Engineer: The target is a MoaF-like domain-containing protein from Cytophagales.

Target sequence: MKLLSIVAMLLTTATALAQTPANSSAVQNKVWHYSLSGYEVDMTYLSDTTLRWQDKTRDETDPCKTHRLSDHTLLVGWYESDKTFVSLYSDFATGEAYCHVFRPDGKIIPMKGTLVPKK

Starting nanobody, numbered sequentially along the chain: QVQLQESGGGLVQPGGSLRLSCSASGSISYMNFVGWYRQALGKQRELVANIEVDGSTNYIDSVKGRFTISRDNAKNMVYLQMNSLKPEDTAVYFCNAERVSSSHPSTLHEYWGQGTQVTVSS

Computed backbone of the complex, before any changes:
């Protein structure tokens, strides 16, 4: 009885300590406008595991993985519905962004640009 | 809509140097790749060197240490300094630029120059 209670408490504590938000409230659920090598896109980080992106012709919500690198930097990766993989680095303090687009044929397209909050 | 024009090719003895220039009709600062390809007679066109949008440079192994790629974004120029030239460097050299589509970031628009002949002959 007591041993099971100790194990449950430790597992609960470990679970709580392991859950670290990747996004901050300053970033999440706000629209961010990216300009990347002449490509324009609006990004909304809905959660650590879900994002929405919208360009001139497409509007897509995809599962993602998020790494919080610092108080103001994120690395986010996701597959688009067409199996393109995107790795996006964002510095929300400086407005710098770097992106690699991984095509299904193996081409890696490097992109660089800026982000700003949208209204 | 970007047009590329090469210059600086010619005939040179082995061990000599040439500097290729590429003039762009528009901004190259946001191009995902700018660089040089070459095609020897009877061969496929191959990358020689490029500059990525983040400033990183790439070279094929056979030219490393002999060739230096650079660009001047303010002048819309790309350069290839070719030193210690060898007969196997003989080819038509093409300036190339590639930019992501404004509609599809996985699609590249490609721009090519007409080419300039480099001949390394004893």
């Amino acid at each position: 009885m007591k041993l099971l209670s100790i194990v449950a408490m430790l597992l609960t504590t470990a679970t709580a300590l392991a859950q670290t938000p990747a996004n901050s409230s300053a970033v999440q659920n706000k629209v961010w406008h990216y300009s990347l090598s002449g490509y324009e896109v609006d990004m909304t980080y809905l959660s650590d595991t879900t994002l929405r992106w919208q360009d001139k012709t497409r509007d897509e919500t995809d599962p993602c993985k998020t790494h919080r690198l610092s108080d103001h930097t994120l690395l986010v990766g996701w597959y688009e519905s067409d199996k393109t993989f995107v790795s996006l680095y964002s510095d929300f303090a400086t407005g710098e962004a770097y992106c690699h687009v991984f095509r299904p044929d193996g081409k890696i397209i490097p992109m660089k640009g800026t982000l700003v909050p949208k209204k | 809509q970007v047009q590329l024009q090469e210059s600086g090719g010619g005939l040179v003895q082995p061990g000599g140097s040439l500097r290729l220039s590429c003039s762009a009709s528009g901004s190259i600062s946001y191009m995902n790749f700018v660089g040089w390809y070459r095609q020897a007679l009877g061969k496929q066109r191959e990358l020689v060197a490029n500059i990525e949008v983040d400033g990183s440079t790439n070279y094929i192994d056979s030219v490393k240490g002999r060739f230096t790629i650079s660009r001047d974004n303010a002048k819309n120029m790309v350069y290839l300094q070719m030193n210690s030239l060898k007969p196997e460097d003989t080819a038509v050299y093409f300036c190339n630029a590639e930019r992501v589509s404004s509609s599809h970031p996985s699609t590249l628009h490609e721009y090519w120059g007409q080419g300039t002949q480099v001949t390394v002959s004893s």

Analyst: All structures and outcomes here come from computation, not from measurement.

Engineer: The first trial is F33Y, in the nanobody's CDR1, where F33 rests against target K107 and P110. What happens?

Analyst: The swap is computed to be unfavorable, and no reliable pose emerges. Tyrosine adds only a hydroxyl, so the site may lack room or a partner for it. The starting design remains the template, the best so far.

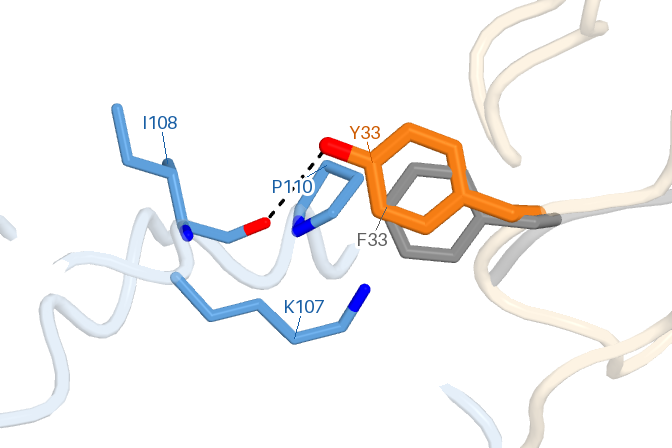
F33Y beside target K107, I108 and P110, with the old side chain gray, the new one orange and target residues blue. These views use one predicted model apiece and draw its polar contacts as dashes; a bond that most other predictions lack is treated as absent in the text.

Engineer: What about R99S in CDR3? The arginine only grazes target S37 and G38.

Analyst: It is predicted to be damaging, with no trustworthy pose, so R99 stays. Such faint contacts don't explain the loss; perhaps the arginine supports the loop's shape.

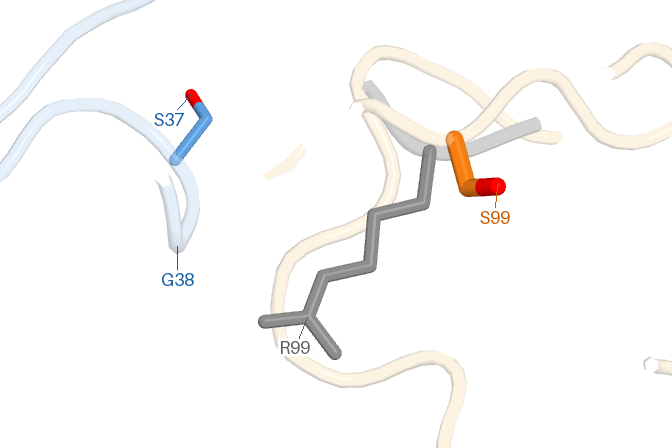
R99S with target S37 and G38.

Engineer: In CDR2, D54 just brushes target Y98. How does D54F fare?

Analyst: The modelled interaction gets stronger, and D54F enters the template. The ring lies against target Y98, H100, P110, M111 and K112, while binder N32 gains a hydrogen bond to target S37. An aromatic side chain probably covers this largely nonpolar patch better than a small charged one.

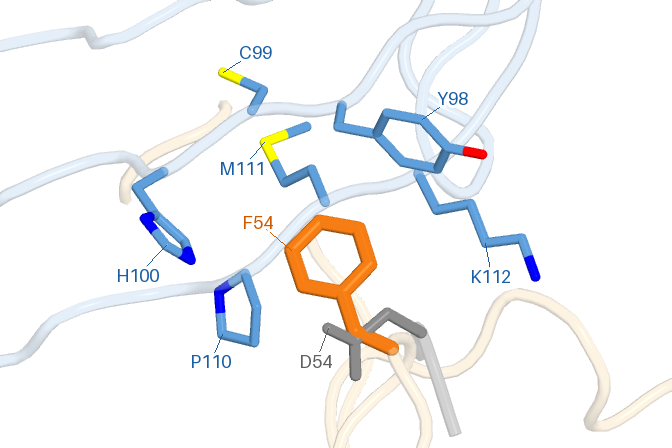
D54F among target Y98, C99, H100, P110, M111 and K112.

Engineer: And S101T, where the CDR3 serine is at the fringe of target Y39?

Analyst: It is predicted to be tolerated, without gain, so the template stands. Threonine is just as peripheral, which likely makes its methyl irrelevant. Elsewhere, binder H104 meets target R58, and binder N32 loses its bond to target S37.

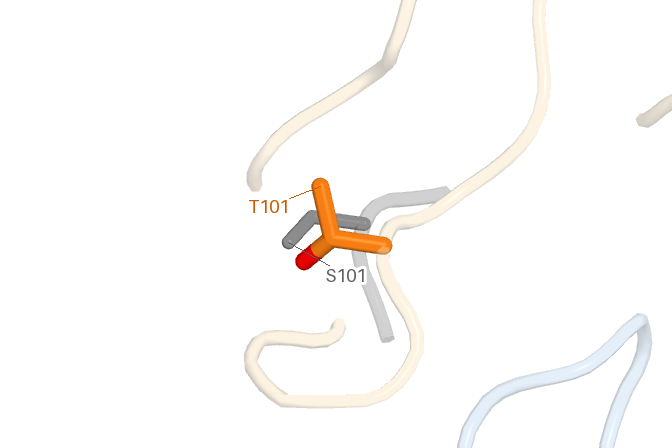
S101T, with no target residue near enough to draw.

Engineer: N32 in CDR1 touches target I109 and hydrogen-bonds to S37 and the P110 backbone. What does N32L do?

Analyst: This is computed to be strongly unfavorable, leaving no dependable pose, and N32 is kept. Leucine may put branched, nonpolar bulk against polar groups it cannot satisfy.

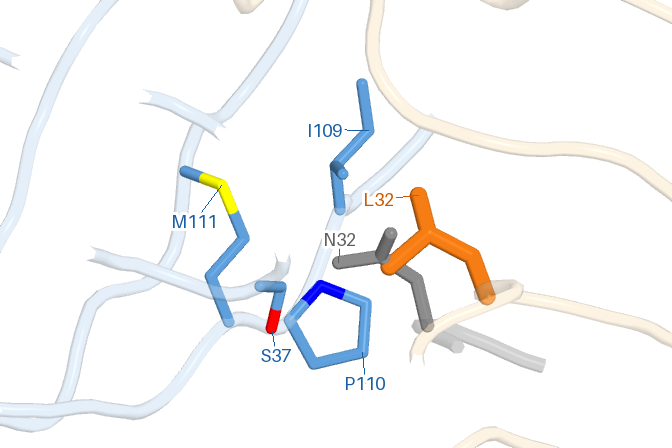
N32L with target S37, I109, P110 and M111.

Engineer: V53 in CDR2 sits on target P110, M111 and K112. What comes of V53A?

Analyst: The modelled interaction gets weaker, so valine stays. Alanine reaches only P110, suggesting that valine's branches fill useful space. Binder H104 picks up packing and a hydrogen bond with target R58, while binder N32 loses its bond to target S37.

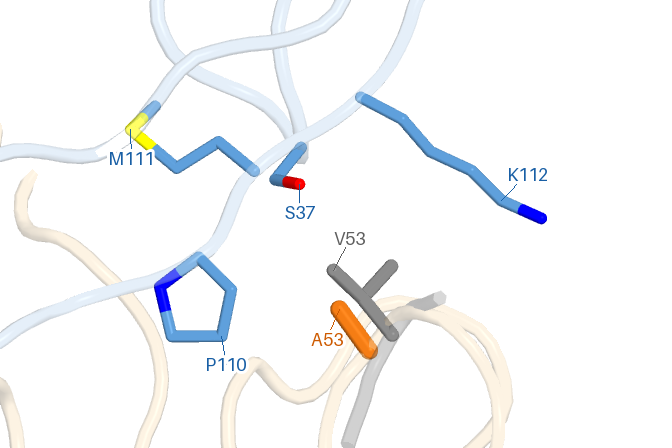
V53A with target S37, P110, M111 and K112.

Engineer: How about N32Q, lengthening the side chain that contacts target S37, I109 and P110?

Analyst: The prediction is essentially unchanged, and so is the template. Glutamine keeps the S37 bond and I109 contact but loses the bond to the P110 backbone. Binder H104 again engages target R58. That backbone bond therefore seems dispensable.

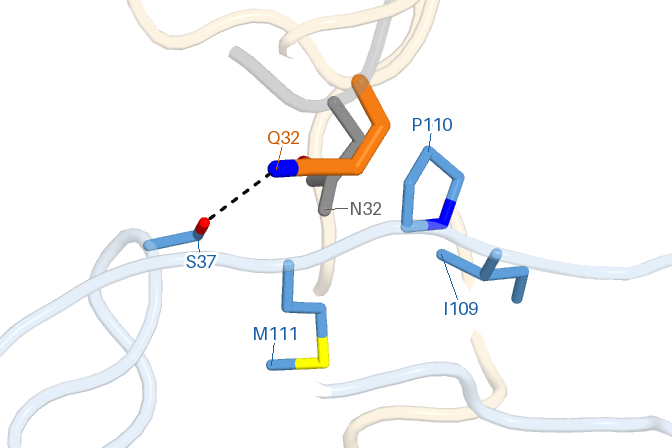
N32Q with target S37, I109, P110 and M111.

Engineer: And N32A, shortening that same side chain?

Analyst: It is predicted to be advantageous and joins D54F in the template. Alanine forms neither hydrogen bond and only skims target I109 and P110. Binder V100 loses target S37, and binder L108 loses target K107. Binder H104 bonds with target R58, but it also does so in trials that bring no gain. The contacts don't explain the result; possibly a small residue fits a tight spot more easily.

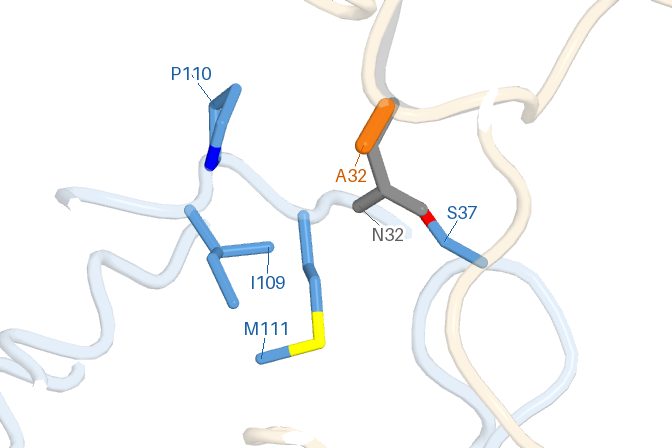
N32A with target S37, I109, P110 and M111.

Engineer: P105 in CDR3 nestles against target Y39 and M111. What is the outcome of P105F?

Analyst: The modelled interaction gets much weaker, and proline is retained. Phenylalanine keeps those neighbors and adds target W53, R58, E80, T84, V86 and V101. More contact need not mean better fit: the ring may crowd the site, and the loop may miss proline's rigidity.

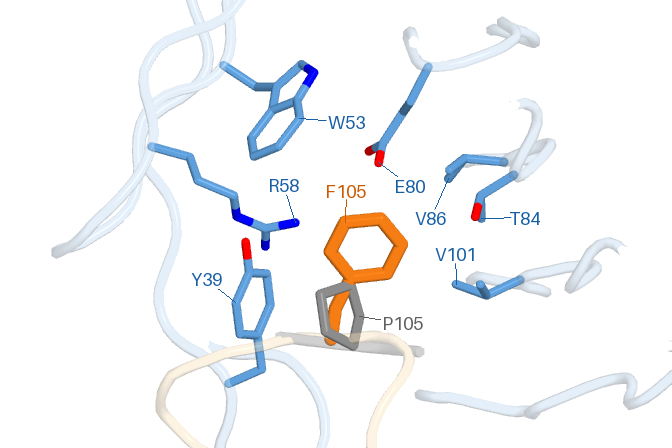
P105F among target Y39, W53, R58, E80, T84, V86 and V101.

Engineer: What does A32G do, given alanine's light touch on target I109 and P110?

Analyst: It is predicted to be severely damaging, with no credible pose, so alanine stays. Glycine may make CDR1 too flexible. Taken together, position 32 seems to need a side chain, preferably small, with larger ones accepted when polar.

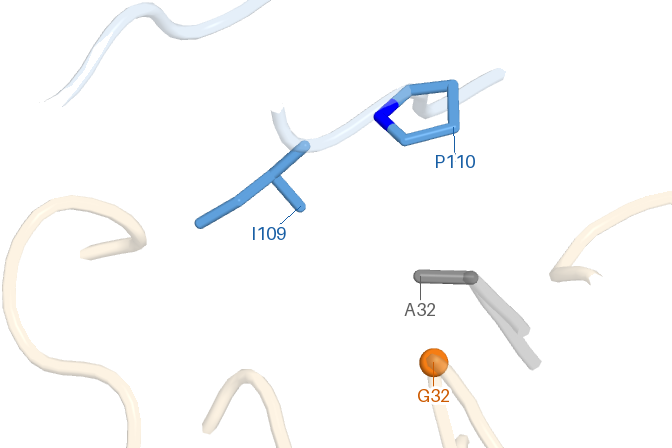
A32G with target I109 and P110.

Engineer: Back at S101, on the edge of target Y39, how does S101N do?

Analyst: The swap is computed to be neutral and isn't carried forward. Asparagine hardly reaches Y39 either, so this position probably contributes little.

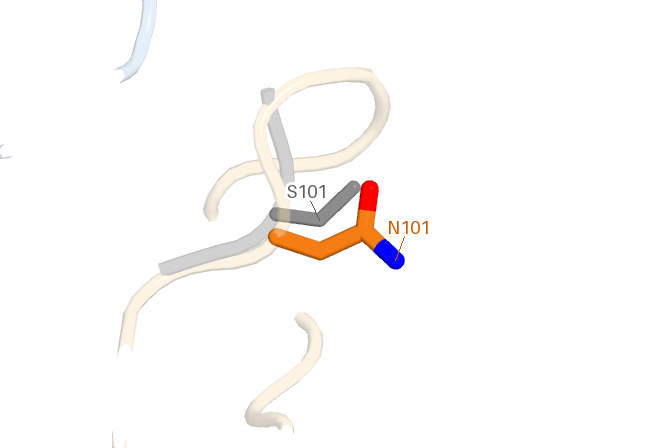
S101N, with no target residue within drawing range.

Engineer: Binder S103 in CDR3 lies loosely by target Y39, D55, T57 and R58. What about S103R?

Analyst: Arginine is predicted to be tolerated but no better, so serine remains. It makes only glancing contact with Y39, D55 and R58. No salt bridge to D55 appears, so the charge likely goes unused.

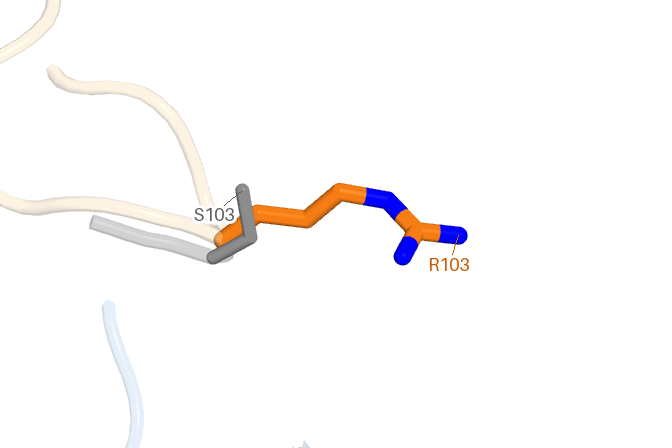
S103R, with no target residue close enough to show.

Engineer: Now Y30N/H104R. Y30 in CDR1 leans on target S37 and makes a backbone hydrogen bond to it. H104 in CDR3 packs and hydrogen-bonds with target R58. What results?

Analyst: The pair is computed to be favorable, and both enter the template. N30 keeps only faint contact with S37. R104 forms a salt bridge with target D82 while lying against R58, despite their like charges. The bridge may outweigh that repulsion, but neither swap appears alone, so neither can take the credit.

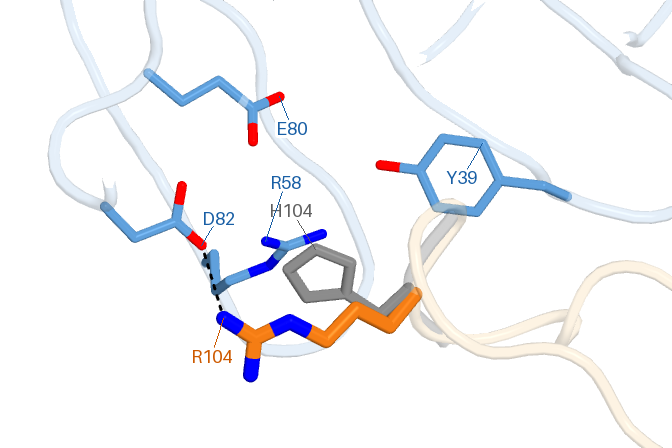
H104R with target Y39, R58, E80 and D82.

Engineer: F54 covers target Y98, H100, P110, M111 and K112. What does F54Y change?

Analyst: The modelled interaction stays about level, and phenylalanine is kept. Tyrosine preserves the packing and adds hydrogen bonds to the backbone of target C99 and M111. These may only repay the cost of taking its hydroxyl out of water.

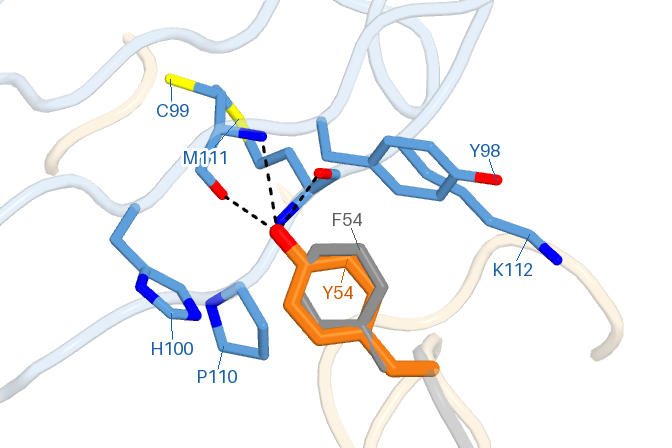
F54Y among target Y98, C99, H100, P110, M111 and K112.

Engineer: E52 in CDR2 rests on target P110. How does E52D fare?

Analyst: It is predicted to be advantageous and is carried forward. Aspartate still rests on P110, while binder A32 loses its packing there and binder F54 loses target H100. These contacts offer no clear explanation, though the shorter acid may fit more comfortably.

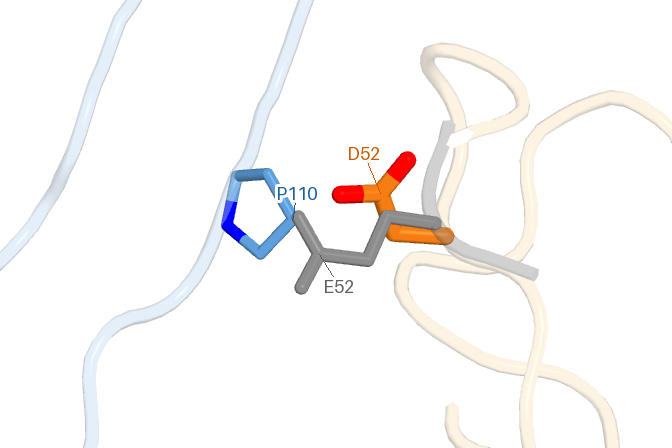
E52D with target P110.

Engineer: Which design is best overall?

Analyst: The one carrying Y30N/N32A/E52D/D54F/H104R. It is computed to be far more favorable than the start, with a confidently predicted interface.

Its sequence is: QVQLQESGGGLVQPGGSLRLSCSASGSISNMAFVGWYRQALGKQRELVANIDVFGSTNYIDSVKGRFTISRDNAKNMVYLQMNSLKPEDTAVYFCNAERVSSSRPSTLHEYWGQGTQVTVSS

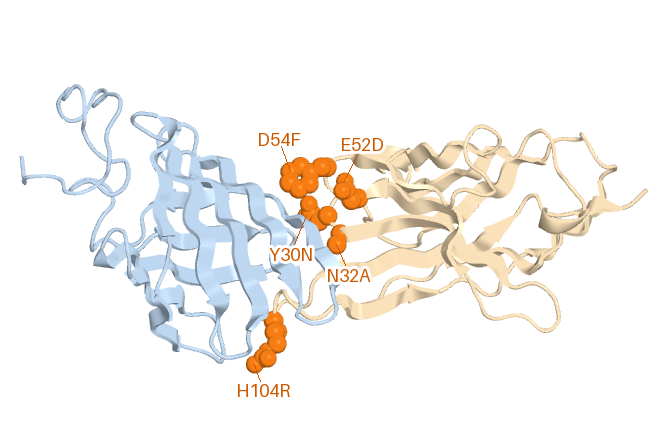
The final complex, with the target pale blue, the nanobody pale orange and side chains that differ from the start as orange spheres.

Engineer: So what does this target want from a binder?

Analyst: The predictions favor close packing along the target strand from I109 to K112. Binder F33, D52, V53 and F54 gather around P110, with L108 on I109, V100 on M111, and P105 on Y39 and M111. Among the variants tried, they prefer phenylalanine at 33, the shorter acid at 52, valine at 53, an aromatic ring at 54, alanine at 32 and proline at 105.

Polar contacts flank this core. Binder E98 pairs with target K107, and binder S106 makes a backbone hydrogen bond to target R103, though neither is varied here. Binder R104 pairs with target D82, and is favored together with N30, which sits on target S37.

The predictions argue against leucine or glycine at binder position 32, tyrosine at 33, alanine at 53, serine at 99 and phenylalanine at 105. The swaps at 101 and 103 matter little, and extra contacts or hydrogen bonds alone do not ensure stronger predicted binding.